Researcher: Which surface does this 74-residue minibinder cover on its target, a bacterial AAA+ ATPase domain-containing protein?

Target: MINRAIFQNLKNDLLHSNKIIVLYGARQTGKTTLADQIISSFEGRVLKINADELKYIDVFSSRDFNKMSLLVDGQDLLFIDEAQRIPDIGINLKILQDALPELKILVTGSSFFDLAGKISEPLTGRTITYTLYPFSLTEIRAQKSIFEI

Starting binder: MTYYEQRALLTDEQLDEFERVLLADAAESERAMQRHKREKGEVPPLLLAAQNNFMQTNSDLIAAIREVLRRRAQ

Predicted starting complex, target first:
């Protein structure tokens, strides 16, 4: 189950940091559950896109603000699932954020290095990154403390 | 216990599954880095630092799982 603190911290950063929020999580870590909780709690219009769909790949790899702006028009949050699948996603998000600084942006990925490789240079200083693991060291250490029950 | 949900004791099967997830995630991240080196050459320093932090956290969690399983086998 997703830690309440990570949900609150991520949501606070999404709403108030003016940075792109990046959520890494391997499959089976609850990444989708956390993202769905954030989206369902968001007060505003959400554009939720899947990076497997060719039309979204074309738009968000285009470096064309006009194409991106038409898609996000009227939206308050852009959510991109599996963003590492979009070529040049980092530079495209930079273009979008520069032009629409009030748009909230959340991206997820299940391949840490692939997404980091696409965003770290273009988005230097523009991101807050959360990495979701199946559990924390605290959770595992608690397993030791209850062995004798 | 009061305000925090009591964590159920994780079974050995659950711990094994989490270890498999962590191992697979680390392996995929390493493969992705090696592809980057082949295609673009040297990994930029900020990206390398992020990769190293990710791999270290992954290793620490795997070691913790293995220690719990080791103690349970005694």

Modeller: A largely hydrophobic surface, running from target F112 and F113 across Y133, P134 and F135 toward F147. The binder's second and third helices cover most of it. All structures and outcomes here are computed predictions, not measurements. Each trial is compared with the reference, the best design so far, and edited positions are always the binder's.

Researcher: In what direction, if any, does P44->S move binding?

Modeller: It is predicted to stay put. The loop proline has no steady target contact, and serine only grazes target E121. The starting design remains the reference.

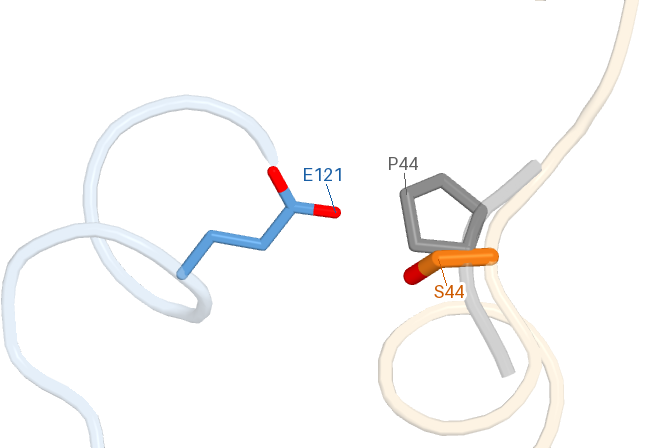
P44->S near target E121, with the old side chain gray, the new one orange and target residues blue. In every panel, a dashed line is a polar contact in that particular model; the text counts only contacts that most of the models share.

Researcher: Is K37->L worth making?

Modeller: Not for binding; no change is expected, so it is not kept. Neither lysine nor leucine at this helix 2 position steadily touches the target.

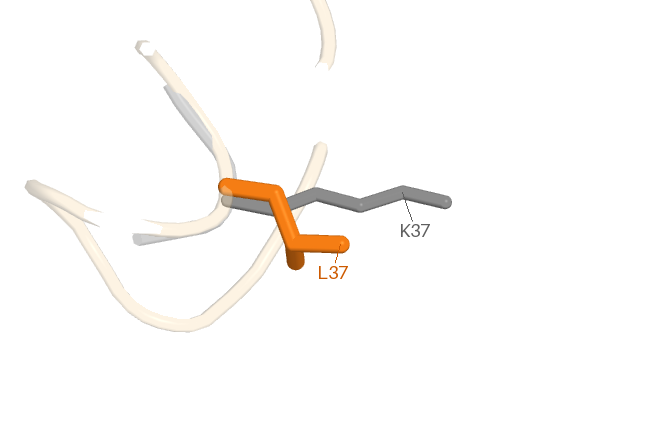
K37->L, with no target residue close enough to draw.

Researcher: Does F54->Q make the binder stickier?

Modeller: No, it is modelled as less sticky. In helix 3, phenylalanine lies against target F112, T131 and Y133. Glutamine still meets target F112 and hydrogen-bonds to Y133, but that apparently cannot make up for the ring.

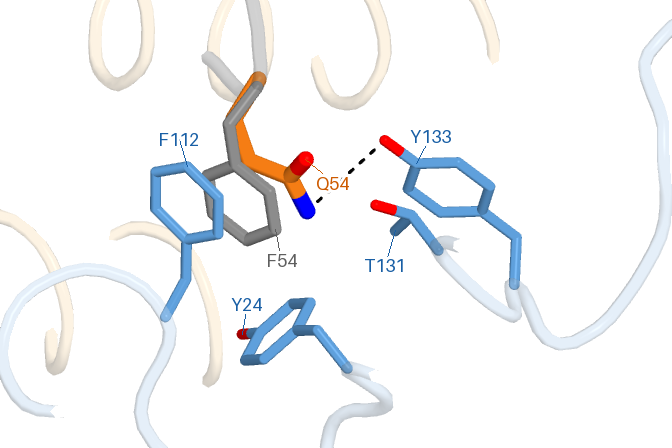
F54->Q with target Y24, F112, T131 and Y133.

Researcher: What happens to binding with D25->F?

Modeller: It is predicted to fall sharply. The helix 2 aspartate rests against target A26, whereas the variant has no reliable placement on the target. A bulky ring may not fit beside that target loop.

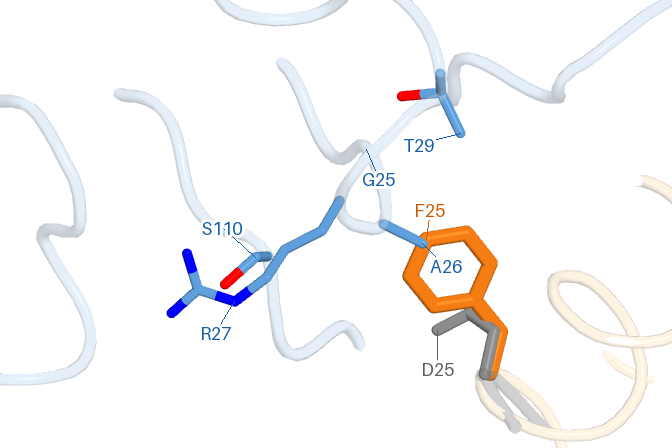
D25->F laid onto the earlier pose, with target G25, A26, R27, T29 and S110.

Researcher: Is the S29->F variant a poorer binder than the reference?

Modeller: Yes, far poorer in the prediction. This helix 2 serine just brushes target F112 and F113. Another aromatic might seem a natural partner, but the binding mode becomes uncertain, suggesting too little room.

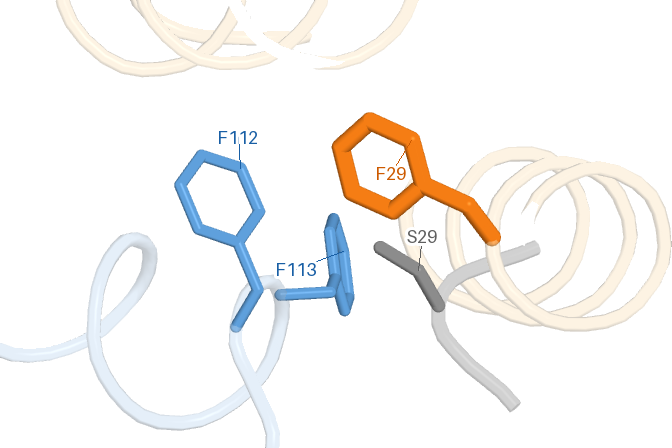
S29->F with target F112 and F113.

Researcher: Does F54->A weaken or strengthen the association?

Modeller: It is expected to weaken it, and no dependable pose emerges. A methyl group probably cannot fill the ring's place against target F112, T131 and Y133.

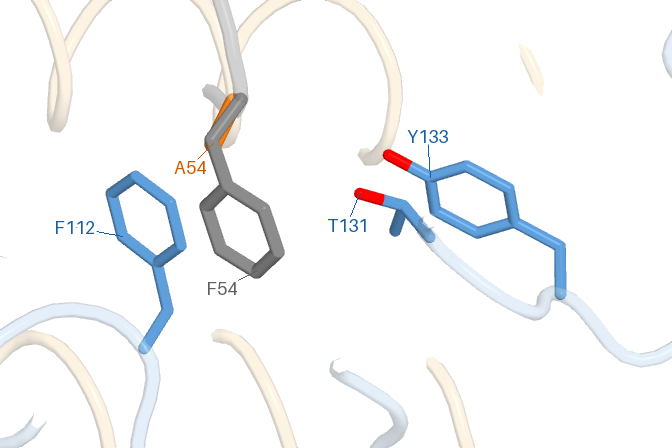
F54->A with target F112, T131 and Y133.

Researcher: Which way does Q51->I move binding?

Modeller: Downward, by prediction. The helix 3 glutamine contacts target F113, and isoleucine reaches F112 as well. Elsewhere, binder L22 trades target P134 for Y133, and the end of helix 3 loses target K144 and F147. The local contacts do not explain the drop.

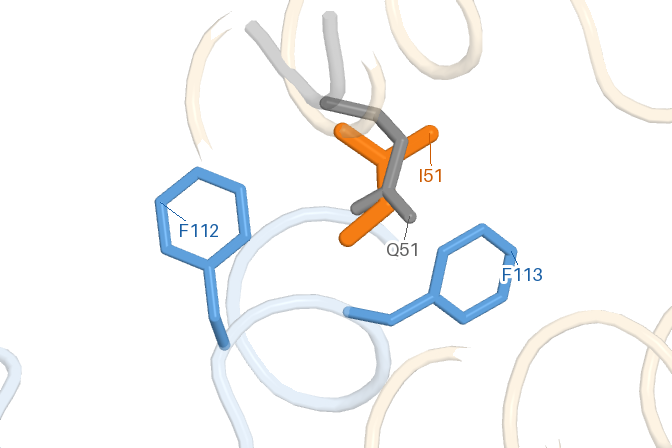
Q51->I with target F112 and F113.

Researcher: How about D25->E with L47->I? Worth it?

Modeller: Probably not; predicted binding falls steeply. In the reference, D25 touches target A26, while L47 in helix 3 nestles against target F113, A116 and G117. The variant cannot be placed with confidence. Both substitutions preserve chemistry, so length or branching may matter, but neither can be blamed alone.

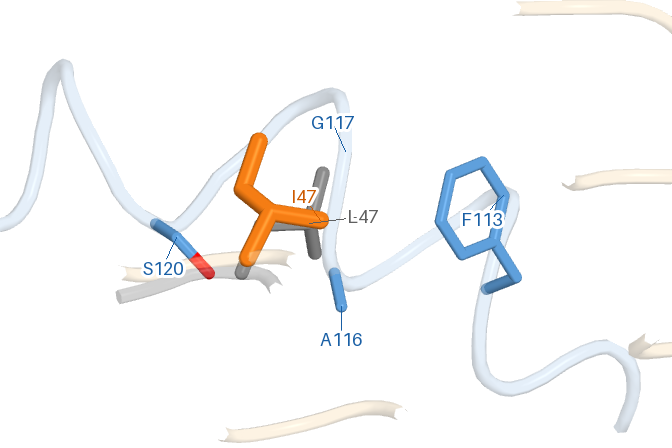
L47->I with target F113, A116, G117 and S120.

Researcher: Do L22->F and S29->P make it stickier?

Modeller: No, it is computed to be much less sticky, with no trustworthy pose. L22 in helix 2 normally sits against target P134 and F135. Phenylalanine could crowd that spot, or proline could distort the helix near target F112 and F113.

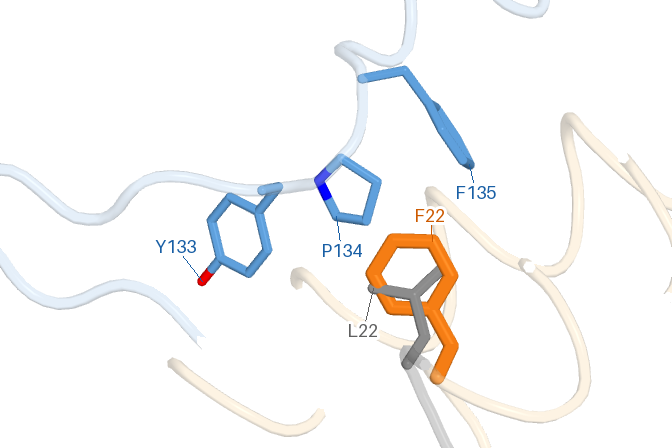
L22->F laid onto the earlier pose, with target Y133, P134 and F135.

Researcher: What happens with E17->S?

Modeller: Binding is expected to hold steady. Glutamate and serine alike only skim target Q28 from helix 2, and the substitution is not kept.

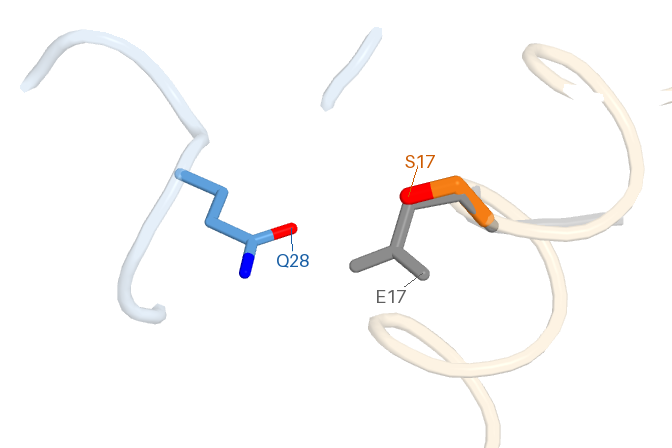
E17->S with target Q28.

Researcher: Is the variant with L22->R and E28->A a poorer binder?

Modeller: No, it is predicted to be equivalent. Arginine contacts target Y133 in place of P134 and F135, while alanine removes a helix 2 negative charge near target D114. Binder F54 also loses target T131 and Y133. Reduced repulsion might offset lost packing, but the trial cannot separate these. The starting design is still the reference.

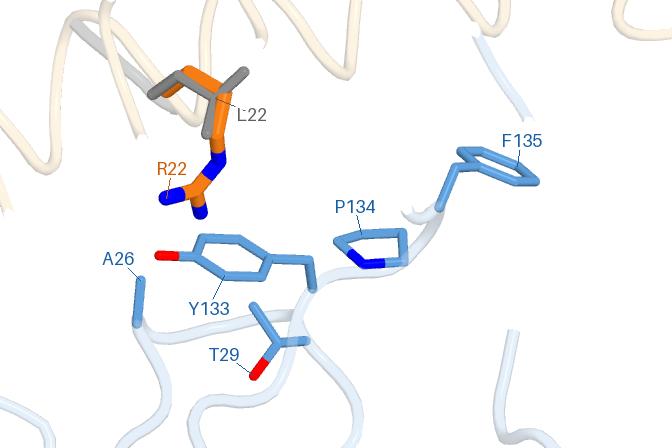
L22->R with target A26, T29, Y133, P134 and F135.

Researcher: Does F54->H weaken or strengthen the association?

Modeller: It greatly strengthens the predicted association, and this variant becomes the reference. Histidine keeps target F112 and exchanges T131 and Y133 for Y24, although binder L10 loses its backbone hydrogen bond to target Q143. Given the glutamine and alanine results, the site seems to want a flat ring, and a smaller, polar one may better suit its tyrosine neighbours.

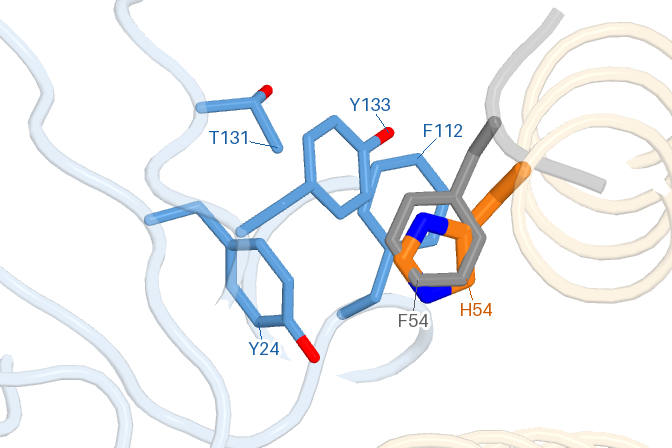
F54->H with target Y24, F112, T131 and Y133.

Researcher: In what direction does N58->H move binding from there?

Modeller: Downward, as modelled. Both side chains only graze target Y133 from helix 3, and binder L10 regains its hydrogen bond to target Q143. The contacts leave this decline unexplained.

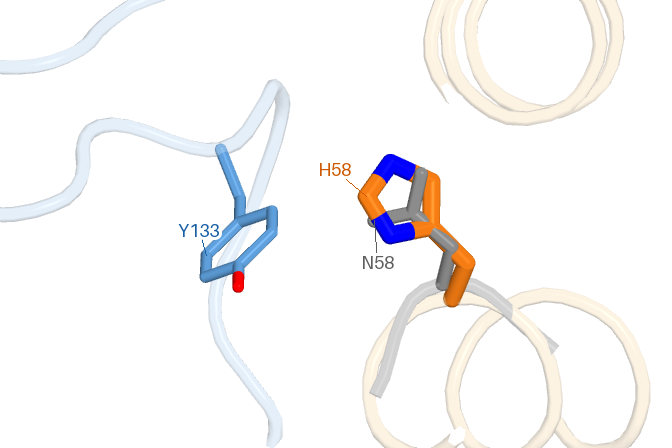
N58->H with target Y133.

Researcher: Is Q51->H with N58->S worthwhile?

Modeller: Probably not; a large loss of binding is predicted. Position 51 still meets target F113, and position 58 still brushes target Y133. Binder H54 even gains a hydrogen bond to that tyrosine, so the contacts offer no clear cause.

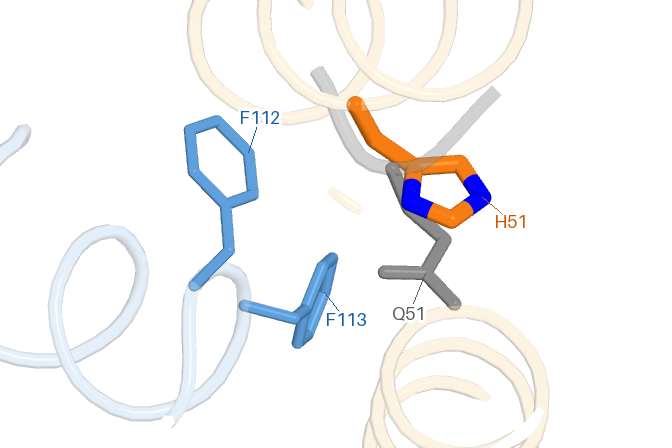
Q51->H with target F112 and F113.

Researcher: Do M1->V and S29->R make the binder stickier?

Modeller: No, far less sticky by prediction, and its placement is uncertain. M1, at the chain's start, has no steady target contact. Arginine crowding target F112 and F113 is the likelier cause, as with phenylalanine there, though it is not tested alone.

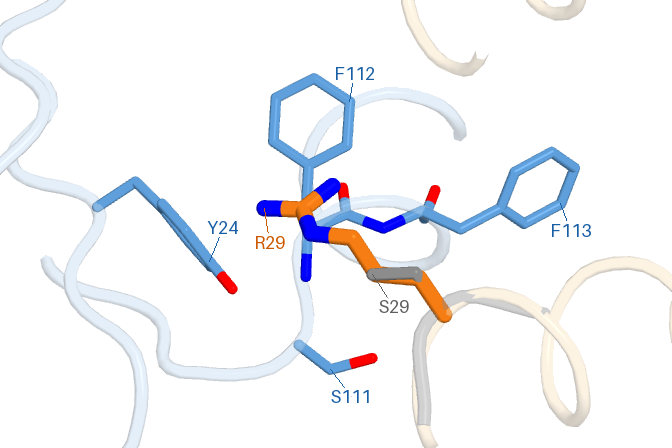
S29->R laid onto the earlier pose, with target Y24, S111, F112 and F113.

Researcher: What happens with Q51->R and L61->D?

Modeller: Computed binding drops sharply. Arginine retains target F113, but where L61 in helix 3 lies against target Y133 and L137, aspartate makes no steady contact, and the binder shifts. A charge probably suits that hydrophobic patch poorly, although arginine may contribute too.

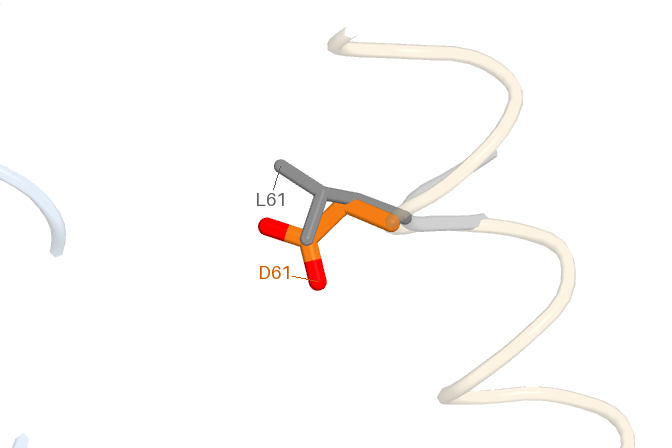
L61->D, with the old binder laid onto the new pose and no target residue close enough to draw.

Researcher: Is the variant with R7->M and A26->M poorer than the reference?

Modeller: No, it is predicted to bind better, and both substitutions join H54 in the new reference. Position 7 in helix 1 goes from no steady contact to grazing target I140. Position 26 in helix 2 has none before or after. The pose shifts and binder L10 leaves target Q143. The methionines may alter how the helices settle, but neither earns separate credit.

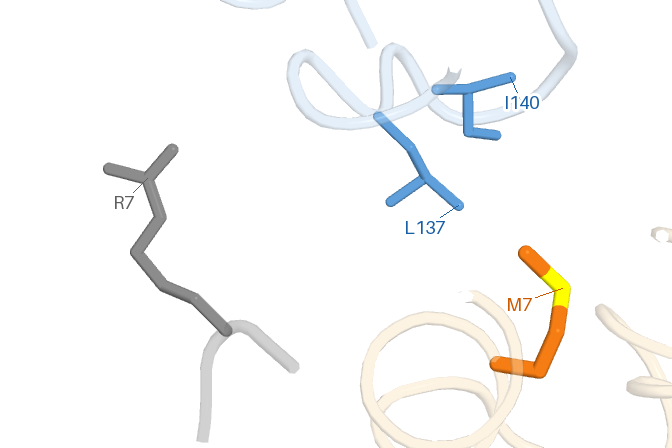
R7->M with target L137 and I140, the old binder laid onto the new pose.

Researcher: Does T57->W weaken or strengthen the association?

Modeller: It is predicted to weaken it. The helix 3 threonine only skims target Y133, whereas tryptophan hydrogen-bonds to it and reaches target F147. Those added contacts do not account for the loss, and threonine stays.

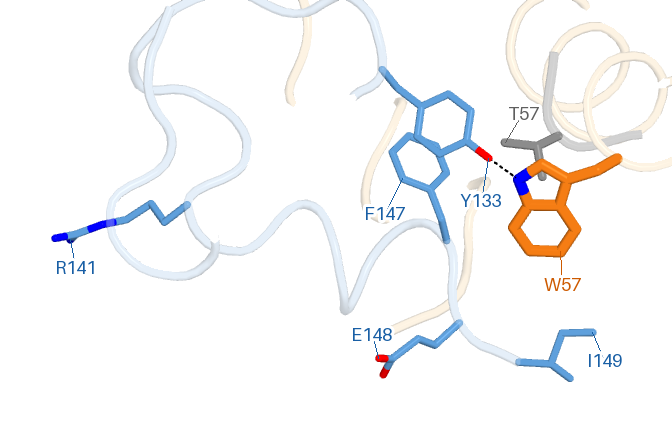
T57->W with target Y133, R141, F147, E148 and I149.

Researcher: Which design is best overall?

Modeller: The one carrying R7->M, A26->M and F54->H. It is predicted to bind far better than the start, with a confidently modelled interface.

Final binder: MTYYEQMALLTDEQLDEFERVLLADMAESERAMQRHKREKGEVPPLLLAAQNNHMQTNSDLIAAIREVLRRRAQ

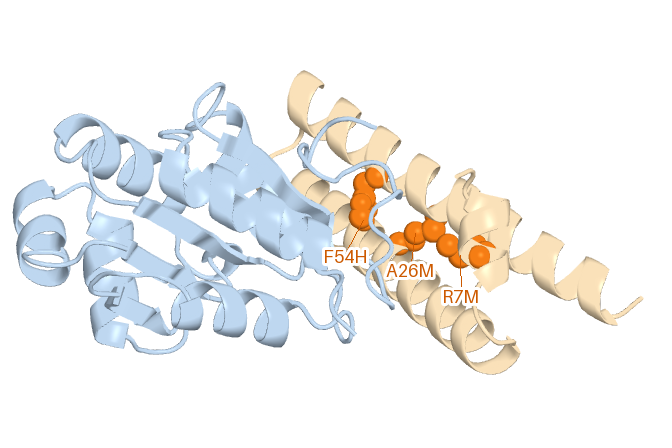
The final complex, with the target pale blue, the binder pale orange and side chains changed from the start as orange spheres.

Researcher: So what does this target want from a binder?

Modeller: The predictions favor a compact, polar ring at binder position 54, with histidine against target Y24 and F112. In the favored interface, binder A32, M33, H36, V43, L47 and Q51 surround target F113. Binder L10, F18, V21, L22 and L61 supply hydrophobic side chains to the target stretch from Y133 to L137. Binder D25 hydrogen-bonds to target Y24, and binder R35 forms a salt bridge with target D114. Many of these roles rest on the modelled structure alone.

On the binder, the predictions also favor keeping aspartate at 25, a small serine at 29, glutamine at 51, threonine at 57 and asparagine at 58. They argue against bulk at 25, 29 or 57, against losing the ring at 54 and, less certainly, against charge at 61. An extra contact or hydrogen bond is not enough reason to accept a substitution, since several variants gain one and are still predicted to bind worse.